# An antibody Fv against a Bacillus DUF192 protein

The surface covered by this antibody Fv combines a loop and a short strand of a DUF192 domain-containing protein from Bacillus. The loop offers aromatic side chains, while the strand and its surroundings mix hydrophobic, small polar and basic ones.

Target sequence: MFSKDLPTGCGLHLKPCQSIHTYFMNYAIDVVFVNKRLEVVGIIESMSPRKTSKVFRSAASVFEFPAGTVSRTNTNIGDVLVIKES

Starting Fv: VH: QVQLVQSGAEVKKPGASVKVSCKASGYIVTDYFTSWVRQAPGQGIEWMGWIIGNQNSANYAQKVQGRVTMTTDRSTSTAYMDLRSLRSDDTAVYYCARHELDDDPEISEIDGLGVWGQGTTVTVSS VL: DVVMTQSPLSLPVTLGQPASISCRSSQSLLFSDGNTYLNWFQQRPGQSPRRLIYKVSNRASGVPDRFSGSGSGTDFTLKISRVEAEDVGFYYCMQDLQLPLTFGGGTKVEIK

Predicted structure:
């Protein structure tokens, strides 16, 4: 299990959430689904506008980041996210 | 065998509310986007809003914003449209319609209205 | 809101002859993904609408090949190559580029 620190203010956290859509978007985003322990259970990189994801049944919430964030931070399924304020 | 079956016709007085049901067969309603539209007698088609079942959220047309609530119930695979403070110009046939999704295992494109209910006539008169 | 304008409002046709319906949008329906979000629906008398065409020219499943769509930008056409009796009814264009979804005013097709 690996912990991953992600910058605050760079993404949107939606809770509760098991699926997401990009109908209103004009640009792609990175999407990270986590369980209640903030363990990554699903990743969609560069999700295009006008799309909807499958339901991630084990997800409790989702983080939305600018496209490229997952790759730049090397975020993987099984990582545990740590939210830091400051 | 994909089909939407709506509740029966309603006659209401001004100021009342109406709740129309839309039961999905052959699929689970919360896995799709469901739009509600209406068609007044001798008129065209007006979009009222949609409910995003797997995200339990809705977007409403401005004309009905504040008077309409759209919901889904996964256990019965049924979508609902509740229109309040009825006026005579709400007299119409109300339709539910499912947005199509392509067959992608992870991400599906949201498409237009491919499956329609049979319609529910709502008459508002004093 | 995107305004959708159809013509003609009424289209009397002869069985076996072609028919053509126009739709104009108040803005381009082209999206940055390269798709144009224009649909056509048929509503037979006493029935709910049925999707015929999506993304300008793609026929929906089960729609006969006598129906075809064309156009780009703001100008679109639905054609019926050989009108059959079952084609009587109203036809609507619709845009799903943005919310609210908006429909054209409709074209009544009837046999003369």
């Amino acid at each position: 299990m690996f912990s991953k620190d992600l910058p605050t203010g760079c993404g949107l956290h939606l809770k509760p959430c098991q699926s997401i859509h990009t109908y209103f978007m004009n640009y792609a985003i990175d999407v990270v689904f986590v369980n209640k322990r903030l363990e990554v259970v699903g990743i969609i990189e560069s999700m295009s506008p006008r799309k909807t994801s499958k339901v991630f049944r084990s997800a409790a919430s989702v983080f939305e980041f600018p496209a490229g964030t997952v790759s730049r931070t090397n975020t993987n399924i099984g990582d545990v996210l740590v939210i830091k304020e400051s | 065998q994909v089909q939407l079956v709506q509740s029966g016709a309603e006659v209401k007085k001004p100021g009342a509310s109406v709740k129309v049901s839309c039961k999905a067969s052959g699929y689970i309603v919360t896995d799709y986007f469901t739009s509600w539209v209406r068609q007044a007698p001798g008129q065209g088609i007006e979009w009222m809003g949609w409910i995003i079942g797997n995200q339990n959220s809705a977007n409403y047309a401005q004309k009905v914003q504040g008077r309409v609530t759209m919901t889904t119930d996964r256990s019965t695979s049924t979508a609902y449209m509740d229109l309040r403070s009825l006026r005579s110009d709400d007299t119409a046939v109300y339709y539910c319609a499912r947005h199509e999704l392509d067959d992608d295992p992870e991400i599906s494109e949201i498409d237009g209205l491919g499956v329609w209910g049979q319609g529910t006539t709502v008459t508002v008169s004093s | 809101d995107v305004v959708m304008t159809q013509s003609p409002l009424s289209l009397p046709v002869t069985l076996g002859q072609p028919a053509s319906i126009s739709c104009r949008s108040s803005q381009s329906l082209l999206f940055s993904d390269g798709n144009t979000y224009l649909n056509w629906f048929q509503q037979r008398p006493g029935q709910s609408p049925r999707r015929l065409i999506y993304k300008v020219s793609n026929r929906a499943s089960g729609v006969p090949d006598r129906f075809s769509g064309s156009g780009s930008g703001t100008d679109f056409t639905l054609k019926i190559s050989r009108v059959e009796a079952e084609d009587v009814g109203f036809y609507y264009c619709m845009q799903d580029l943005q919310l609210p979804l908006t429909f054209g005013g409709g074209t009544k097709v009837e046999i003369k």

On the target, the loop includes S19 to F24, and the strand runs from R50 to S53, with I44, M47, P49 and K54 nearby. Binder residues are labelled heavy or light and numbered sequentially along each chain; unlabelled residues belong to the target. All structures, and all verdicts on binding, come from computation rather than measurement. Each mutant is compared with the working design, the best one so far.

## The aromatic contacts and the edge of the strand

Heavy F33->Q with light F31->E is predicted to be strongly deleterious. In the starting design, heavy F33 rests on H21 and T52, and light F31 on P49 and R50. The mutant cannot be placed reliably on the target. Glutamate might seem a natural partner for R50, but the two polar replacements probably sacrifice useful ring packing.

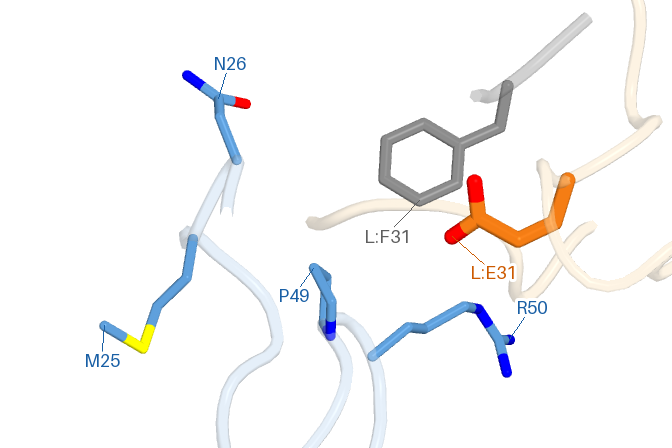
Light F31->E near P49 and R50, with the old side chain gray, the new one orange and target residues blue. Dashes in these pictures mark polar contacts in a single prediction; some don't hold up in repeat predictions, and the text doesn't count them.

Heavy I107->E with light L97->S improves predicted binding. Isoleucine touches I44, M47 and K51, whereas glutamate retains only M47. Light position 97 loses its backbone hydrogen bond to R50, but heavy F33 and heavy H99 gain contacts with Y23. That adjustment, or an acid near the basic strand, may account for the gain. Both substitutions enter the working design.

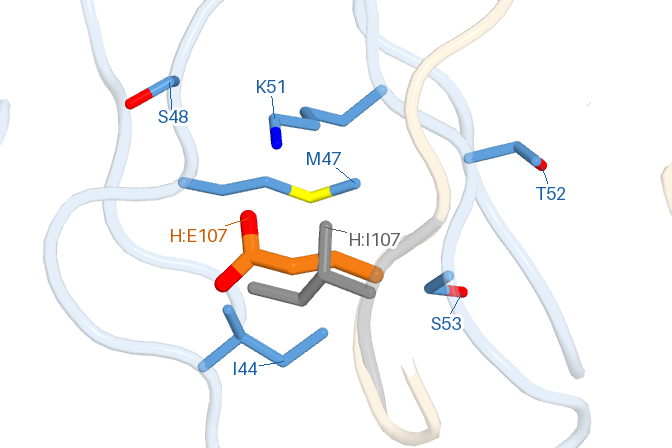
Heavy I107->E among I44, M47 and K51.

## The rim and the center of the site

Predicted affinity falls with heavy P105->E and light S32->R. Heavy position 105 only grazes K54 in either form, so the added acid finds no salt bridge. The arginine hydrogen-bonds to the backbone of N26, where serine bonded to that of M25. Heavy E106 also loses its salt bridge to K54, perhaps because removing proline loosens CDR-H3.

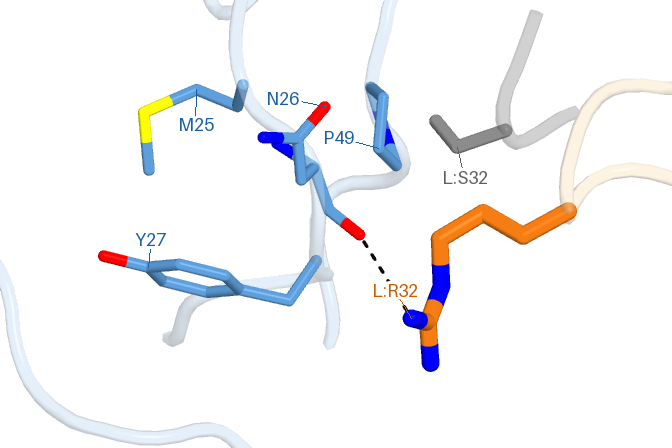
Light S32->R beside M25 and N26.

Combining heavy F33->W with heavy I110->K is predicted to weaken binding greatly. Heavy F33 now lies against H21 and Y23, while heavy I110 contacts Y23, R50, K51 and T52 and hydrogen-bonds to R50 through its backbone. No dependable complex emerges for the mutant. Lysine would put positive charge beside two basic residues, and tryptophan may be too large.

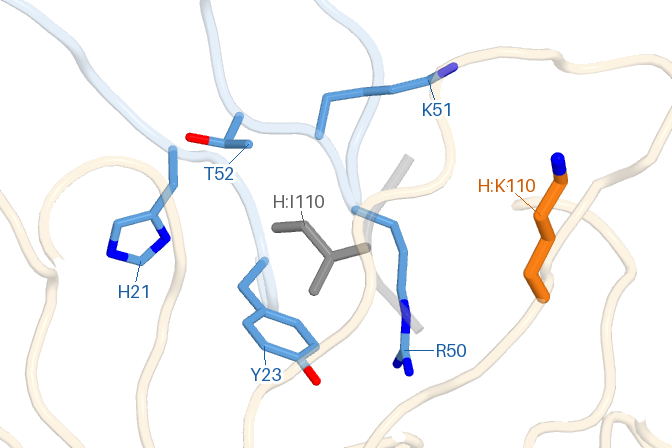
Heavy I110->K, laid onto the earlier design's pose, near Y23, R50, K51 and T52.

## Around R50 and H21

For heavy D111->S with light Y37->L, predicted binding is reduced. Leucine still packs against R50, and serine, like aspartate, only skims Y23 and R50. Light-chain contacts with F24 and N26 disappear. Losing negative charge near the arginine could contribute, although the direct contacts explain little.

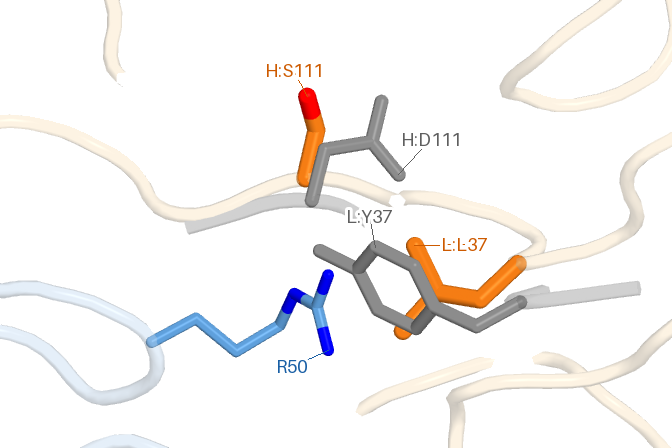
Light Y37->L and heavy D111->S around R50.

Heavy Q55->R with light Y37->F is predicted to be deleterious. The glutamine hydrogen-bonds to S19, T52 and the backbones of I20 and H21. Arginine keeps the packing but forms a hydrogen bond only to H21, while phenylalanine preserves the contact with R50. An amide, which both donates and accepts hydrogen bonds, probably suits this polar niche better.

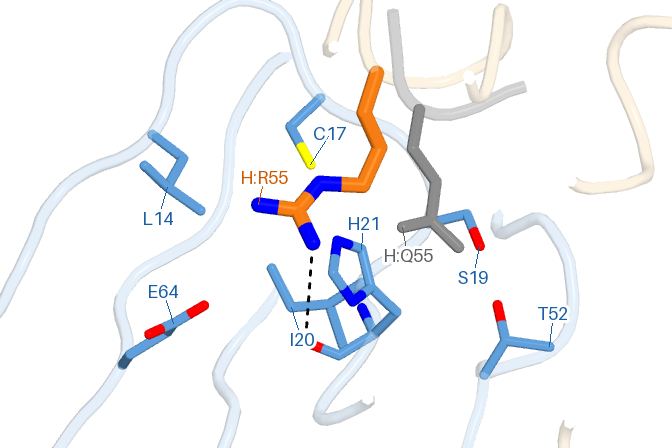
Heavy Q55->R beside S19, I20, H21 and T52.

## CDR-H3 along the strand

With heavy S108->E and light L101->G, predicted affinity falls. Glutamate keeps the backbone hydrogen bond to T52 and adds no contact, while glycine gives up a marginal touch on F24. Heavy E106 also stops packing on K54. The new acid thus appears to bring nothing that offsets these small losses.

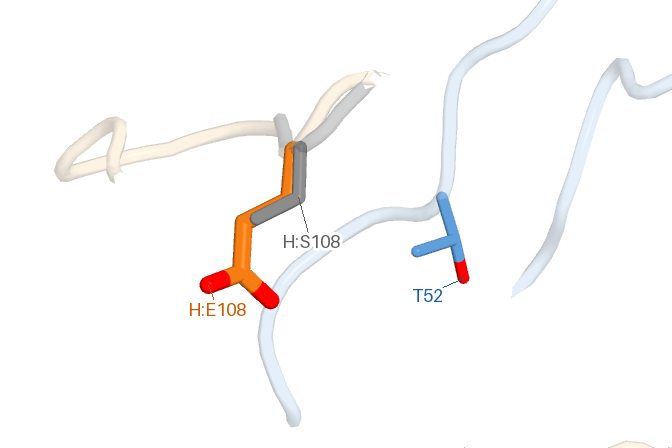
Heavy S108->E next to T52.

Heavy I52->L with heavy E106->V is predicted to strengthen binding. Valine gives up the packing and salt bridge with K54, but keeps the backbone hydrogen bond and reaches I44. Leucine, like isoleucine, makes only slight contact, and heavy S57 gains a hydrogen bond to H21. Hydrophobic packing on I44 may be worth more than the ion pair, though neither substitution is tested alone. Both are carried forward.

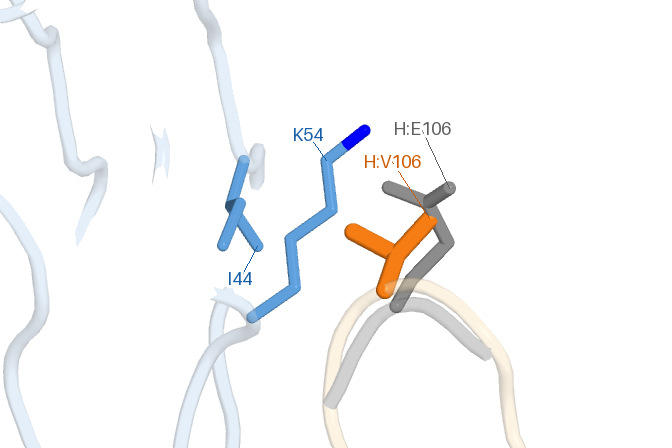
Heavy E106->V between I44 and K54.

Predicted binding is reduced by heavy P105->I with heavy E107->L. Leucine touches I44 and S53 as well as M47, and heavy position 105 remains peripheral. However, heavy W50 leaves Y23 and F24 for H21. Extra packing along the strand may therefore come at the expense of the aromatic loop, or the lost proline or charge may matter.

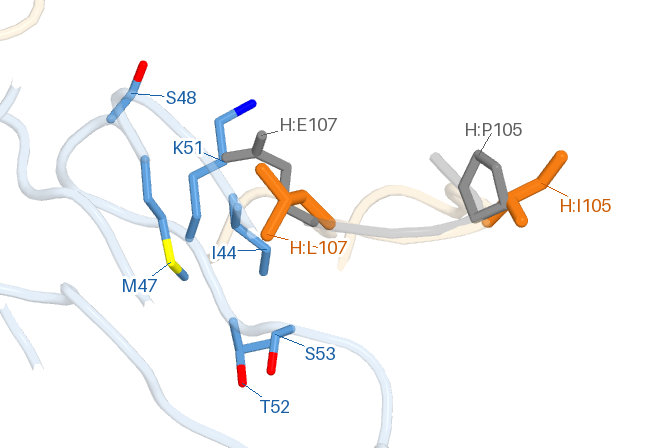
Heavy E107->L and heavy P105->I, with I44, M47 and S53.

Heavy I110->S with light Y37->T causes a steep fall in predicted affinity. Both original side chains lie against R50, and the isoleucine also bridges Y23 and the strand. The mutant has no convincing bound arrangement, plausibly because two small polar residues leave this central region unfilled.

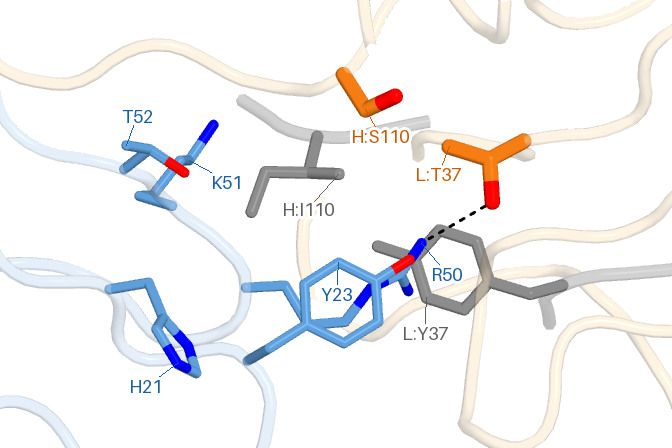
Heavy I110->S and light Y37->T near Y23, R50, K51 and T52.

The pairing of heavy S108->Y and light L99->G is predicted to be beneficial. Tyrosine retains the backbone bond to T52 and lays its side chain across T52, S53 and K54. Glycine largely withdraws from F24, which now meets heavy W47, while heavy F33 regains T52 and heavy W50 gains H21. Either the added ring or the room left by glycine could let the surfaces settle together. The working design adopts both.

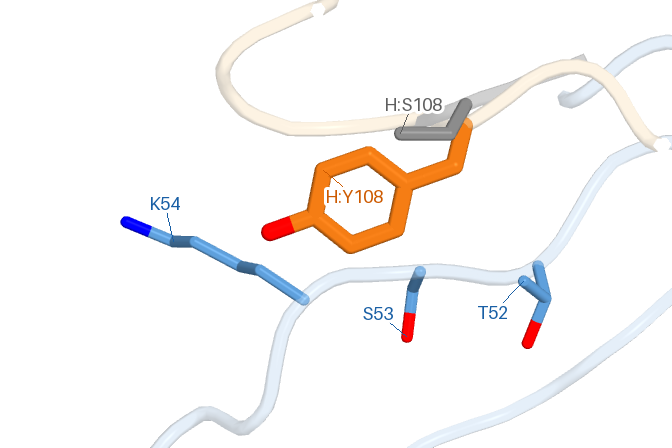
Heavy S108->Y along T52, S53 and K54.

## The strand face and the flanking loops

Heavy F33->I with heavy Y108->F sharply reduces predicted binding. Isoleucine keeps H21 but loses Y23 and T52, and phenylalanine packs only on K54. Heavy Q55 loses its hydrogen bonds to S19 and T52, while heavy N54 forms new backbone bonds to Q18 and S19. This suggests that CDR-H2 shifts when packing around T52 is removed.

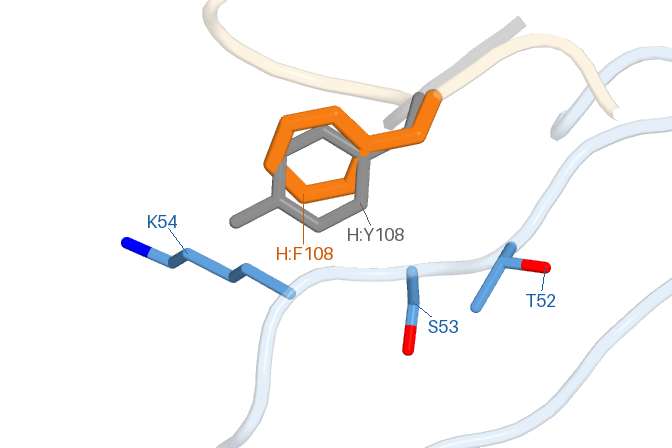
Heavy Y108->F beside T52, S53 and K54.

Light F31->W with light L101->R is predicted to be highly deleterious. The original residues cover P49 and R50, and F24, respectively, and the mutant yields no trustworthy binding geometry. A larger ring may crowd the first site, and arginine would bring charge into a hydrophobic contact at the second.

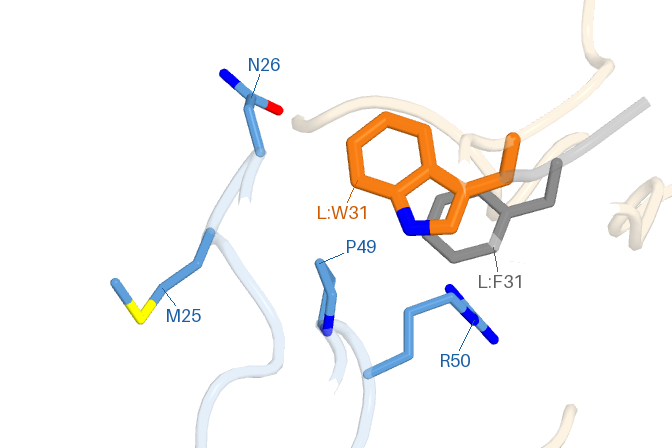
Light F31->W near P49 and R50.

Predicted binding is essentially unchanged by heavy Y108->Q with light Y37->N, so the working design stays as it is. Glutamine keeps the backbone bond to T52 without the tyrosine's packing, and asparagine still touches R50. Heavy E107 moves from I44 and K51 to M47. Neither tyrosine appears indispensable, at least in this combination.

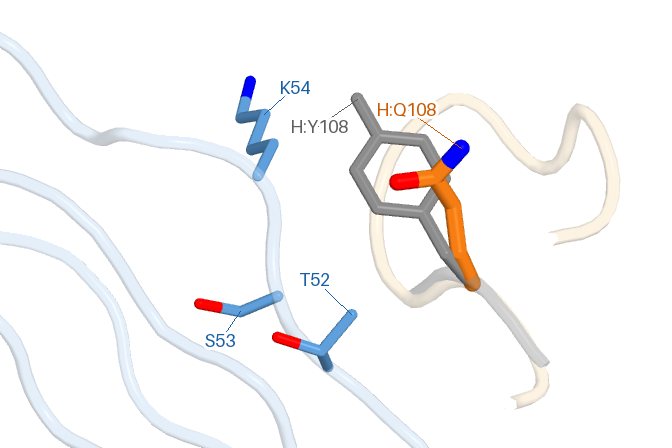
Heavy Y108->Q beside T52, S53 and K54.

Predicted affinity falls markedly with heavy S57->G and heavy Y108->R. Glycine loses the hydrogen bond to H21, and arginine keeps only the backbone bond to T52. Heavy F33, heavy W47 and heavy W50 each lose a contact too. Since glutamine is tolerated without the ring's packing, positive charge near K54 or the missing serine is the likelier cause.

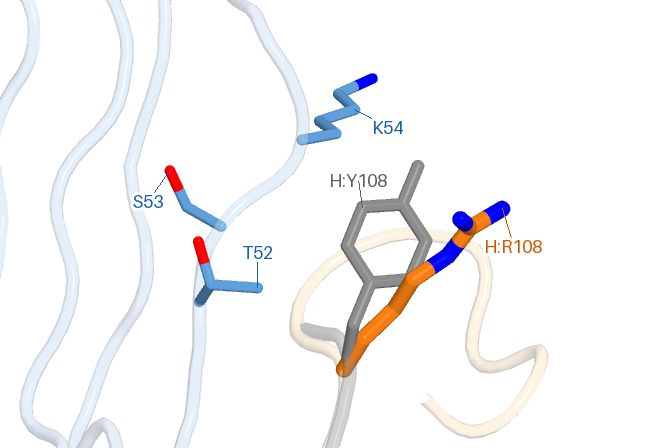
Heavy Y108->R beside T52, S53 and K54.

Heavy S57->L with heavy N59->R is predicted to weaken binding substantially. Leucine replaces the hydrogen bond to H21 with simple packing, and arginine fails to keep asparagine's contact with F24. Heavy W47 and heavy L52 also lose F24 and H21, respectively. Larger side chains may push CDR-H2 away from the target loop.

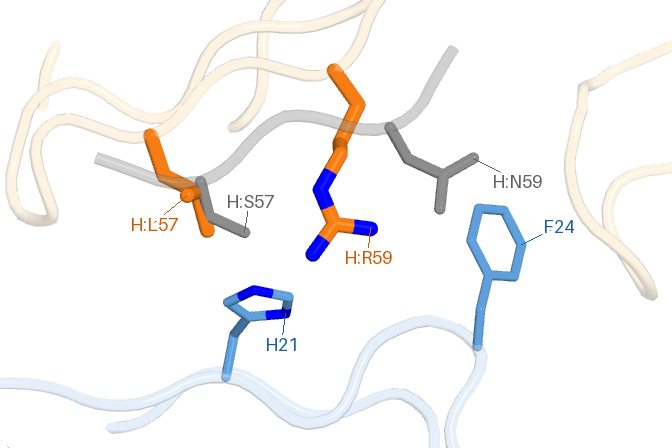
Heavy S57->L and heavy N59->R near H21 and F24.

## What the target wants from a binder

The best design carries heavy I52->L, E106->V, I107->E and S108->Y, together with light L97->S and L99->G. Its predicted binding is greatly improved over the start, and its interface is modelled with confidence.

Final Fv: VH: QVQLVQSGAEVKKPGASVKVSCKASGYIVTDYFTSWVRQAPGQGIEWMGWILGNQNSANYAQKVQGRVTMTTDRSTSTAYMDLRSLRSDDTAVYYCARHELDDDPVEYEIDGLGVWGQGTTVTVSS VL: DVVMTQSPLSLPVTLGQPASISCRSSQSLLFSDGNTYLNWFQQRPGQSPRRLIYKVSNRASGVPDRFSGSGSGTDFTLKISRVEAEDVGFYYCMQDSQGPLTFGGGTKVEIK

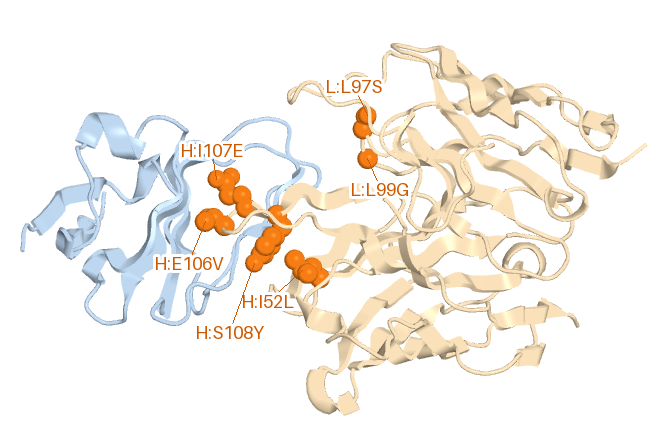
The final complex, with the target pale blue, the binder pale orange and side chains that differ from the start as orange spheres.

The predictions favor a CDR-H3 that pairs with the strand through backbone hydrogen bonds, from heavy positions 106, 108 and 110 to K54, T52 and R50. They favor a hydrophobic isoleucine at heavy 110 and a small nonpolar residue at heavy 106 facing I44. Glutamate suits heavy 107, and heavy 108 accepts tyrosine or, in one combination, glutamine.

On the target loop, the favored arrangement places heavy F33, heavy W47, heavy W50 and light L101 against H21, Y23 and F24, with glycine leaving room at light 99. Neutral polar side chains suit heavy 55 and 57, which supply hydrogen bonds, and heavy 59, which touches F24. Light F31 covers P49 and R50, and light D96 forms a salt bridge with R50.

The predictions argue against replacing the phenylalanines at heavy 33 and light 31, making heavy 110 polar, or removing heavy P105. Every mutant that introduces arginine or lysine has reduced predicted binding, yet an added acid is no guarantee of improvement. Because the substitutions come in pairs, these preferences remain inferences about individual positions.